Editing a Minibinder Against Shikimate Dehydrogenase

The starting design was a 91-residue helical minibinder, set against shikimate dehydrogenase (NADP(+)) from Magnetococcus marinus. All structures and binding outcomes described here came from computation, not from measurement.

Target sequence: MLSKALNINGETGLLAVIGDPVSHSLSPKMHNLALRHCQLNYCYVALPVKPHNLVRAVQGFAAMGMRGFNATIPHKENLLPLMHTLSEEASHIGAVNTVVIDDDGKMTGHNTDAYGFITGLKEAWRSDLSGLTAIMLGSGGAARAILYGLIQAKAARVIIANRTIERAQALIEAMQPYAPNTQLMVAPTQADQLPLESCDLLINTTSMGLKGETIPYIDLARLPHHAFVSDIVYGAHPTPLLRATAQHQLGGQDGLPMLIHQGAKAFELWTGHSMPVELVEHTLRQ

Starting design: MVSELKETAEELREILKEQAENLKESGDTELALKIIQILVYLFNRVYKYFIEGKSDEEKKEAEKIYKEFMKELVESFRKVKKIQEEQEKEN

Folding the sequences together gives this model.
């Protein structure tokens, strides 16, 4: 007989993550562990949804009485107009990663990525993030949420480094209304154009390093000794960036805490229960 | 067939432009958001119709048109949400 955690019956509720692709997501493992720990009769699955099927899929989820779902690439932005209401964070970030469905089928779009990043960062580095200067690599969807989180944490300055300057500029324009006390700047991805010597926090929000790639325009020797390096990429082995971070005796963190904390927030929204985040992290690191 | 999808997207884009002009005159962000949502639902239904039974190559070309116009609709939605937020702050 399988454990209680695997016992599906006619009353078992469904939660999901949707994406294209999504089969490699750690969210099902994370959430099912938490569901079993909390003794909640739900299961969480990964559901591949092509971009052109998003509207039909979302309508189906509401029709089936699902409690909610997560969304990843490429659906986070396209979910915006499909929601009945948006949380302040989802509206300001301009992307939805978490949907809560009420008993009437009404959908509230949330974004837990900013919370996830900031919570993980405070745990690993320092509780007060105000006044820092950050250099953030990338200007995609993850960068958008992370930038919003840094703004809300009252960072003094965020320098966005992106291969395509226009994309970084567009991100600044989108976030500027929410950043009256945070200086937002653009830099090209060239070593001599990045002020690493004044950087408190270096953040990789790109997929660089996922397959072992290096980031050639980042020389960690230029960082001050107090600097912290955050790489949202995670895996079985440290990324080249984080290996170099350790070699330079700098503090650093991969993307797993962000994944866990964004998931923990979604879990609370759906179930009203706290995720056992330490147990989850221990299990996912194995 | 791909030209028909492009023509449909252009027709819906004209409706989107008219809504943007109406929003400038009326300030009615609730109506603007509802119209954009309707355009999203409509375009997705039309897209599914156009790709039914098509070859993989034709679907690939249609997907480019789909992604481009969906991006426009989402960006329009974001812009109206920002206007709505500004109206709420002024009160």
């Amino acid at each position: 007989m399988l454990s209680k955690a695997l016992n599906i019956n006619g009353e078992t509720g469904l939660l999901a993550v949707i994406g294209d692709p999504v089969s490699h997501s750690l969210s099902p493992k994370m959430h099912n562990l938490a569901l079993r720990h909390c003794q909640l009769n739900y299961c969480y699955v990964a559901l591949p949804v092509k971009p052109h099927n998003l509207v039909r899929a979302v309508q189906g989820f509401a029709a089936m009485g699902m409690r909610g779902f997560n969304a990843t690439i490429p659906h986070k932005e396209n979910l915006l107009p499909l929601m009945h209401t948006l949380s302040e964070e989802a509206s300001h970030i301009g992307a939805v990663n978490t949907v809560v469905i009420d008993d009437d089928g009404k959908m509230t779009g949330h974004n837990t990525d900013a919370y996830g990043f900031i919570t993980g960062l405070k745990e690993a580095w320092r509780s007060d993030l105000s006044g820092l200067t950050a250099i953030m690599l990338g200007s995609g969807g993850a960068a958008r949420a992370i930038l919003y989180g840094l703004i809300q944490a009252k960072a003094a300055r965020v320098i966005i480094a992106n291969r395509t300057i226009e994309r970084a500029q567009a991100l600044i324009e989108a976030m500027q209304p929410y950043a009256p006390n945070t200086q937002l700047m653009v830099a090209p991805t060239q070593a001599d154009q990045l002020p690493l010597e004044s950087c408190d926090l270096l953040i990789n929000t790109t997929s660089m390093g996922l397959k072992g790639e290096t980031i050639p325009y980042i020389d960690l020797a230029r960082l001050p000794h107090h600097a912290f390096v955050s790489d949202i990429v995670y895996g079985a082995h440290p990324t080249p960036l984080l290996r170099a971070t350790a070699q330079h005796q700098l503090g650093g963190q991969d993307g797993l805490p962000m994944l866990i904390h964004q998931g923990a927030k979604a879990f609370e929204l759906w179930t009203g229960h706290s995720m056992p985040v330490e147990l989850v992290e221990h299990t996912l690191r194995q | 067939m791909v030209s028909e999808l492009k023509e449909t997207a252009e027709e819906l884009r004209e409706i989107l432009k008219e809504q943007a002009e109406n929003l400038k005159e009326s300030g009615d962000t609730e109506l603007a958001l509802k119209i954009i949502q309707i355009l999203v639902y409509l375009f997705n239904r039309v897209y599914k119709y156009f790709i039914e039974g098509k070859s993989d190559e034709e679907k690939k070309e249609a997907e480019k048109i789909y992604k481009e116009f969906m991006k426009e609709l989402v960006e329009s939605f974001r812009k109206v949400k920002k206007i709505q937020e500004e109206q709420e702050k002024e009160n």

The binder rested on the target through its second and third helices. From helix 2, Q37, V40, Y41, N44 and Y47 lay along the target's P81, L82, V55 and H52, while K48 hydrogen-bonded to target N53. From helix 3, Y66 met the target's P51 and H52, and M70, V74, F77 and R78 covered the target stretch from E77 to P81. Farther along, binder K82 and E85 reached target A174, S91 and Y178. Each mutant was made from the best design so far, called the baseline, and compared with it. Edits always refer to binder positions.

1. The first mutant combined V74W and R78A. V74 had packed against the target's E77, N78 and P81, while R78 had formed a salt bridge with target E77 and a hydrogen bond to the backbone of G94. For the binder in complex with the target, the pair was predicted to reduce affinity sharply, and the baseline stood. The mutant could not be placed reliably on the target. Tryptophan may have been too bulky for the valine's site, and alanine could not supply the salt bridge, but the two effects were not separated.

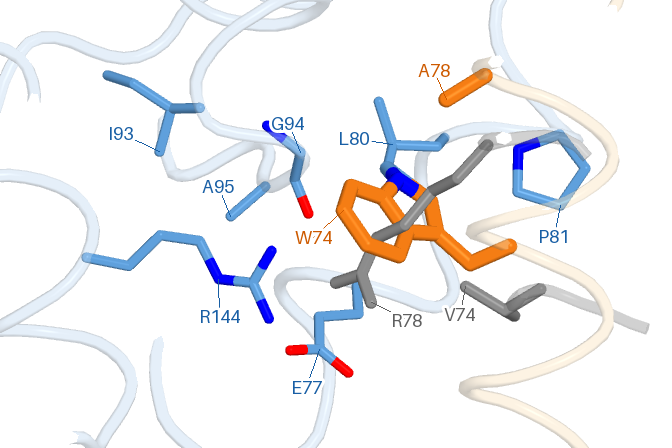
V74W and R78A near target E77, P81, G94 and R144, with old side chains in gray, new ones in orange and target residues in blue. Only one of the repeated predictions is pictured each time, with dashes for its possible hydrogen bonds; the discussion ignores those that don't recur across predictions.

2. K67E reversed the charge of a helix 3 residue that had no persistent contact with the target. Bearing this substitution, the binder was predicted to bind much more strongly, and the mutant became the baseline. The glutamate made no persistent contact either, so the contacts did not explain the gain. Longer-range electrostatics or an effect on the binder's own helix were possibilities only.

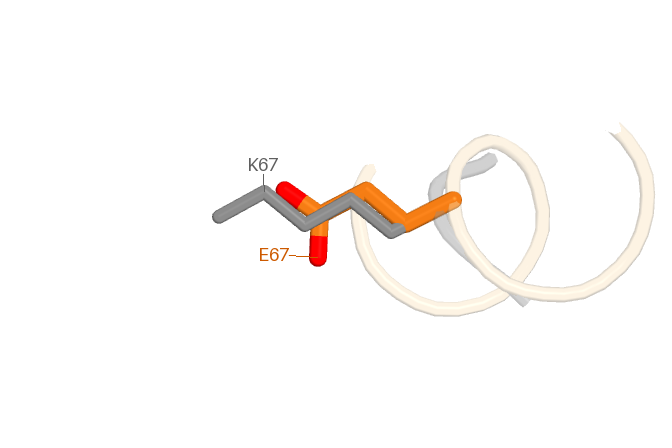
K67E, with no target residue near enough to be drawn.

3. K82F replaced a lysine that had hydrogen-bonded to the backbone of target A174. In the prediction, it rendered the binder neither appreciably more nor less potent at binding, and it was not retained. The phenylalanine lay against the target's P177 and Y178. This new nonpolar contact may have roughly repaid the lost hydrogen bond.

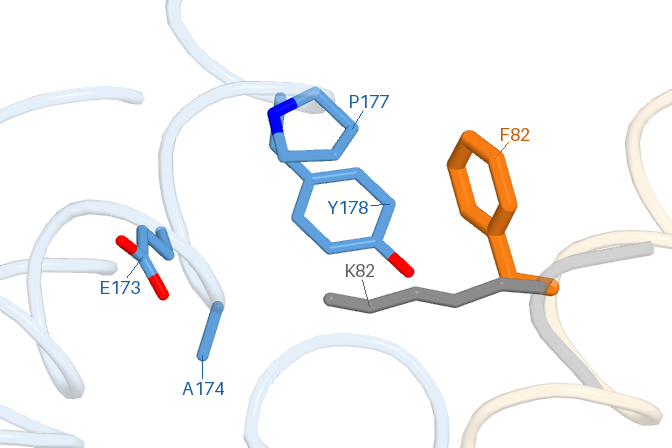
K82F beside target E173, A174, P177 and Y178.

4. F77Y added a hydroxyl to a ring that had packed against the target's L80, P81 and L86. The computed effect on binding was detrimental, so phenylalanine stayed. The tyrosine still touched L80 and P81 but no longer L86. A hydroxyl is costly to bury without a hydrogen-bond partner, and it probably suited this nonpolar patch poorly.

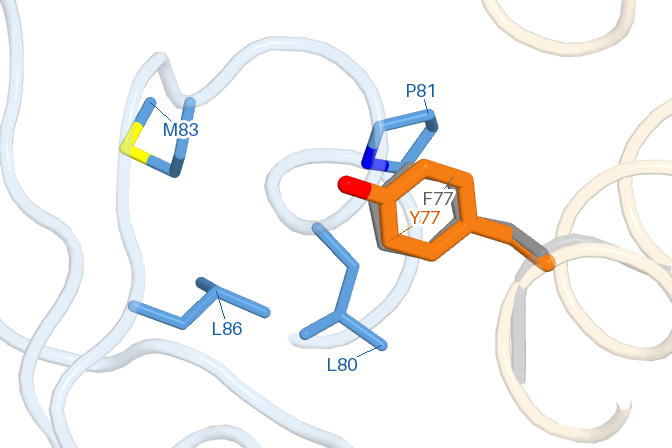
F77Y among target L80, P81, M83 and L86.

5. M70Y was paired with R78K. M70 had rested on target N78, while R78 had engaged the target's E77 and G94, close to the like charge of R144. There was reason to expect stronger binding, and both edits entered the baseline. Y70 packed against target V55 and N78 and hydrogen-bonded to the N78 backbone. K78 kept the salt bridge, gave up G94 and touched L80, still near R144. Elsewhere, binder Y41, E63 and E67 gained contacts with target Q59, H52 and P51, respectively, while binder Y66 lost P51 and V74 lost N78. Tyrosine's combination of ring and hydroxyl offered a plausible explanation, although neither edit was tested alone.

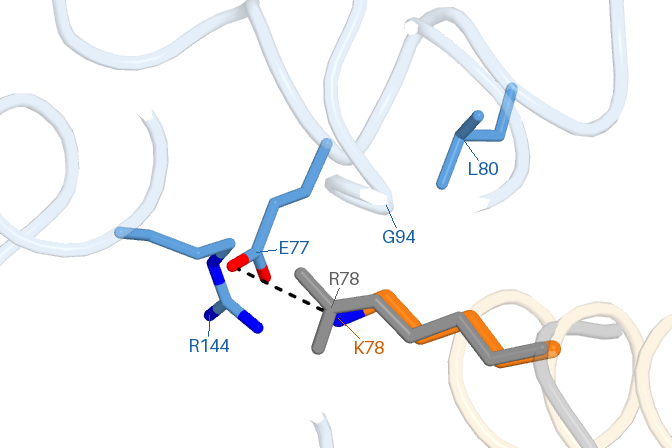
R78K with target E77, L80, G94 and R144.

6. K82L put an aliphatic side chain in place of the lysine bonded to the backbone of target A174. This form of the binder was predicted to grip the target about as tightly, and the baseline was unchanged. The leucine settled against target P177. As with phenylalanine, exchanging a polar contact for a nonpolar one here seemed an even trade.

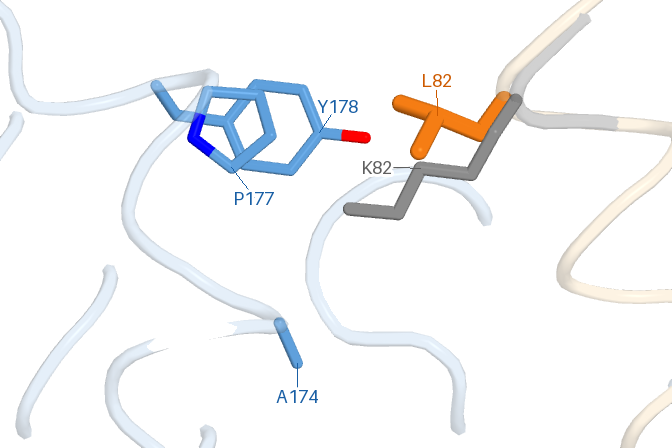
K82L near target A174, P177 and Y178.

7. This mutant carried Y70L and E85K. Y70 had engaged the target's V55 and N78, and E85 had hydrogen-bonded to target S91 and Y178. In the modelled complex, the combination was affinity-reducing, and it was set aside. L70 touched only N78, and K85 found no lasting partner. Binder Y41 also lost target Q59, though Q37, N44 and V74 picked up contacts. Leucine has no hydroxyl, and lysine cannot accept hydrogen bonds as glutamate does, so either edit could have contributed.

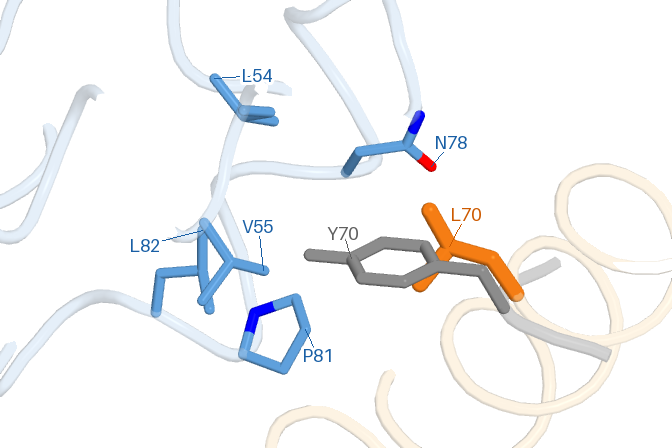
Y70L with target V55, N78, P81 and L82.

8. Q37M and F77L were introduced together. Q37 had hydrogen-bonded to the backbone of target P81, and F77 had packed against target L80 and P81. With both substitutions, the binder was predicted to bind far less strongly, and neither was kept. No dependable bound arrangement emerged. Methionine could not donate the hydrogen bond and leucine offered less surface than the ring, so the mutant may have loosened two holds on the same proline.

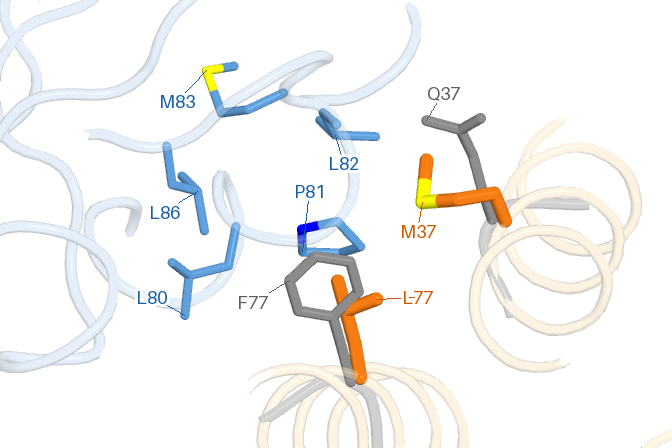
F77L and Q37M laid onto the earlier design's pose, with target L80, P81, L82, M83 and L86.

9. Y66L exchanged a ring that had packed against target H52 for a branched side chain. It rendered the binder less potent in the prediction, so tyrosine remained. The leucine still reached H52, leaving no lost partner to explain the decline. A broad aromatic face may simply have fitted the histidine better.

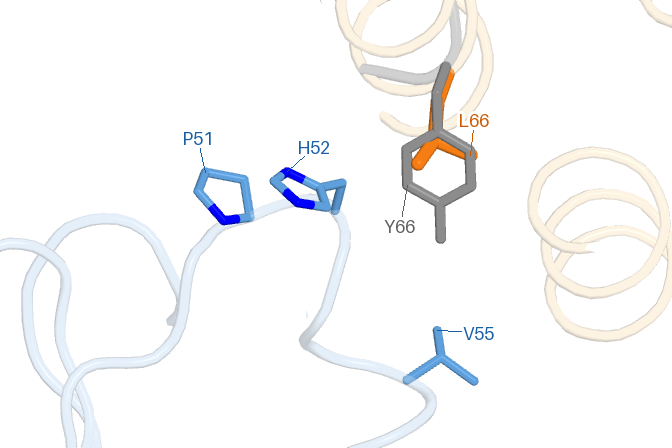
Y66L near target P51, H52 and V55.

10. Y70Q was combined with V74T. Y70 had spanned the target's V55 and N78, and V74 had packed against target E77 and P81. The predicted effect on binding was strongly detrimental, and the baseline held. Q70 only grazed N78. T74 stayed on E77 and gained a hydrogen bond to N78, but left P81. The two polar replacements apparently surrendered more packing than one new hydrogen bond could offset.

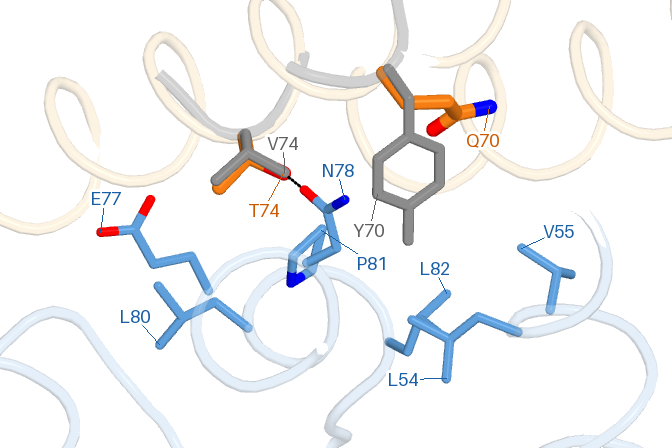
V74T and Y70Q with target V55, E77, N78 and P81.

11. Q37N shortened the side chain that had hydrogen-bonded to the backbone of target P81. Binding was expected to be about as strong as before, and glutamine was retained. The asparagine made the same bond, which suggested that the amide group mattered more than its exact reach.

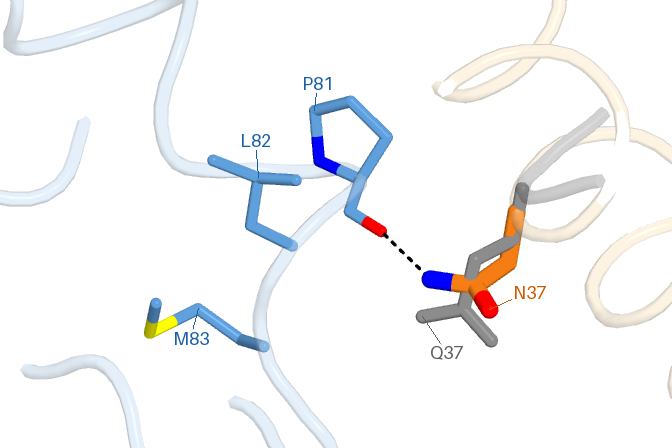
Q37N beside target P81, L82 and M83.

12. K81I and K82W replaced adjacent lysines. K81 had brushed the target's L86 and S91, and K82 had bonded to the backbone of target A174. This form was predicted to grip the target much less tightly and was not carried forward. Its position on the target was too uncertain for contacts to be assigned. Since position 82 had tolerated phenylalanine and leucine, losing that lysine was unlikely to be the whole cause. Tryptophan's greater bulk, the isoleucine or the loss of two charges might have been responsible.

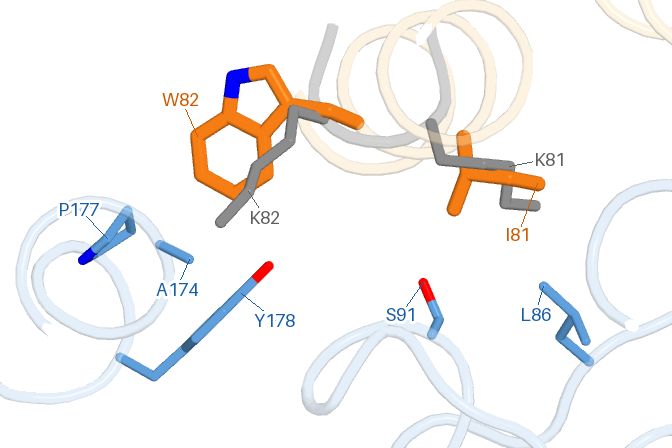
K82W and K81I with target L86, S91, A174, P177 and Y178.

13. E63R and Y70R introduced two arginines. E63 had packed against target H52, and Y70 had engaged target V55 and N78. For the complex, a large reduction in affinity was predicted, and the baseline stood. R63 scarcely reached H52, while R70 kept the packing and backbone bond at N78 but lost V55. Binder Y41, E67 and E85 also lost packing contacts. Preserving the hydrogen bond from position 70 was not enough in this pair, perhaps because the ring was missing or the added positive charge was unfavorable.

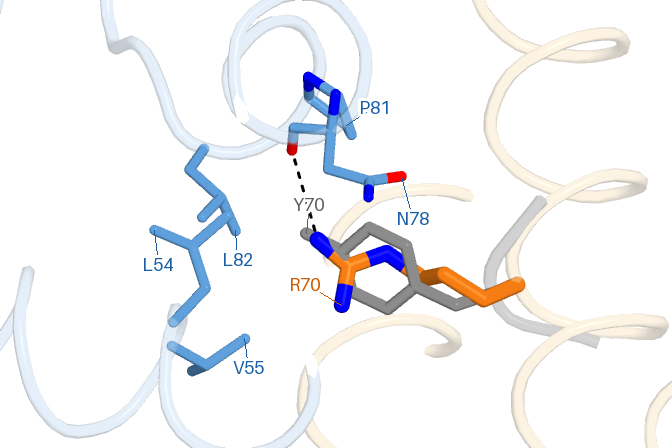
Y70R with target V55, N78, P81 and L82.

14. V74I was paired with K82E. V74 had packed against the target's E77 and P81, and K82 had bonded to the backbone of target A174. Bearing these edits, the binder was expected to bind much less strongly, and both were dropped. I74 kept the valine's partners and added N78, whereas E82 had no stable contact, and binder E85 lost its packing on target Y178. Isoleucine may have crowded its site, or glutamate may have been ill suited to the neighborhood of target E173.

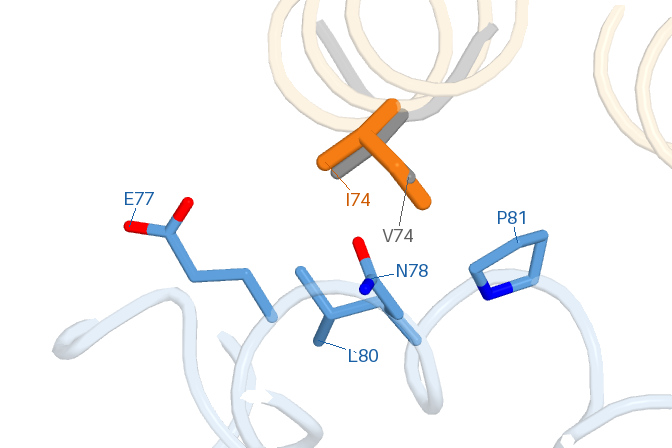
V74I among target E77, N78, L80 and P81.

15. Y70F and K82F each removed a group bonded to the target's backbone, at N78 and A174, respectively. Together they rendered the binder far less potent in the prediction, leaving the baseline unchanged. F70 still packed against V55 and N78 but made no hydrogen bond. F82 touched target P177, and binder E85 lost its packing on target Y178. Because K82F alone had been roughly neutral, suspicion fell on the missing hydroxyl at position 70, although that earlier comparison had used a different baseline.

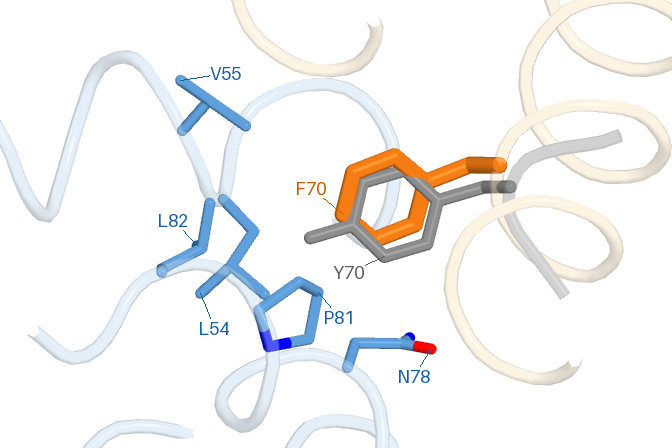
Y70F with target V55, N78, P81 and L82.

16. K48F was combined with E85N. In this baseline, K48 had lain against target R56, positive charge beside positive charge, and E85 had packed on target Y178 and hydrogen-bonded to it and S91. The computed effect on binding was favorable, and the mutant became the baseline. F48 packed against the target's H52 and R56, while N85 preserved both hydrogen bonds. Binder K81 gained packing on target L86, and K82 lost its bond to A174. Replacing a repulsive charge with a ring able to lie against histidine and arginine was a likely benefit, but its share could not be separated from that of E85N.

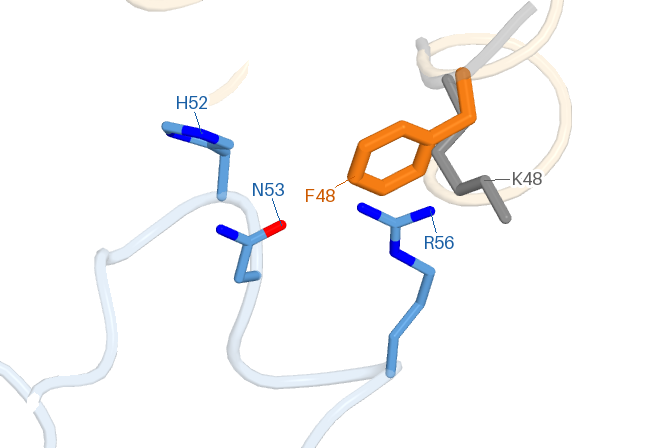
K48F beside target H52, N53 and R56.

17. This mutant joined Q37N with K89L. Q37 had packed on target P81 and bonded to the backbone at P81 and M83, while K89 had bonded to the backbone of target P177. There was reason to expect little change in binding, and the baseline was kept. N37 retained only the bond to P81, and L89 packed against target P177 and Y178. Binder F77 gained packing on target L86, and N85 on target H92 and Y178. The added packing may have balanced the lost hydrogen bonds.

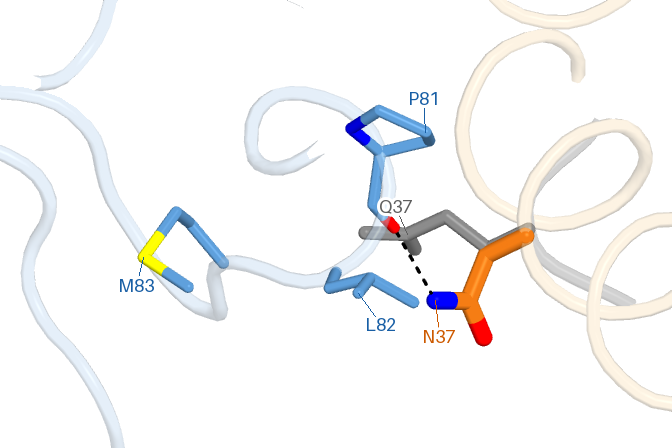
Q37N near target P81, L82 and M83.

The best design overall was mutant 16, which carried K48F, K67E, M70Y, R78K and E85N. It was predicted to bind far better than the starting design, and its interface was modelled with confidence.

Final design: MVSELKETAEELREILKEQAENLKESGDTELALKIIQILVYLFNRVYFYFIEGKSDEEKKEAEKIYEEFYKELVESFKKVKKIQNEQEKEN

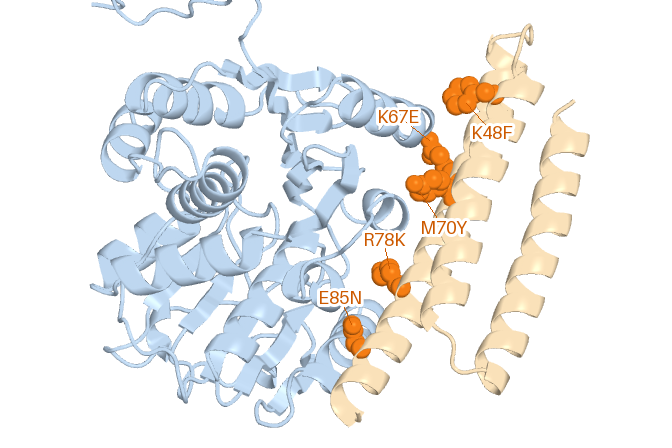
The whole final complex, with the target in pale blue, the binder in pale orange and the side chains that differ from the start as orange spheres.

The predictions favored a binder that covered the target's V55, L80, P81 and L82 with well-fitted side chains and supplied polar groups where they had partners. At the center, they favored tyrosine at binder position 70, offering a ring to target V55 and a hydrogen bond to the N78 backbone, along with compact valine at 74 and phenylalanine at 77. Binder V40, Y41, N44 and Y47 contributed packing but were never varied. Around target H52 and R56, the preferred design had aromatic residues at binder positions 66 and 48.

Among polar positions, the predictions favored an amide at 37 for the backbone of target P81, a positive charge at 78 for target E77, and asparagine or glutamate at 85 for target S91 and Y178. Glutamate was strongly preferred to lysine at 67, for reasons the contacts did not reveal. Binder position 82 accepted leucine or phenylalanine as a single edit without predicted gain.

The clearest changes to avoid were a hydroxyl at 77 and leucine in place of the ring at 66. Every mutant that replaced Y70 or V74, put tryptophan or glutamate at 82, or put a positive charge at 63 or 85 was also predicted to bind more weakly, though each carried a second edit that may have shared the cost.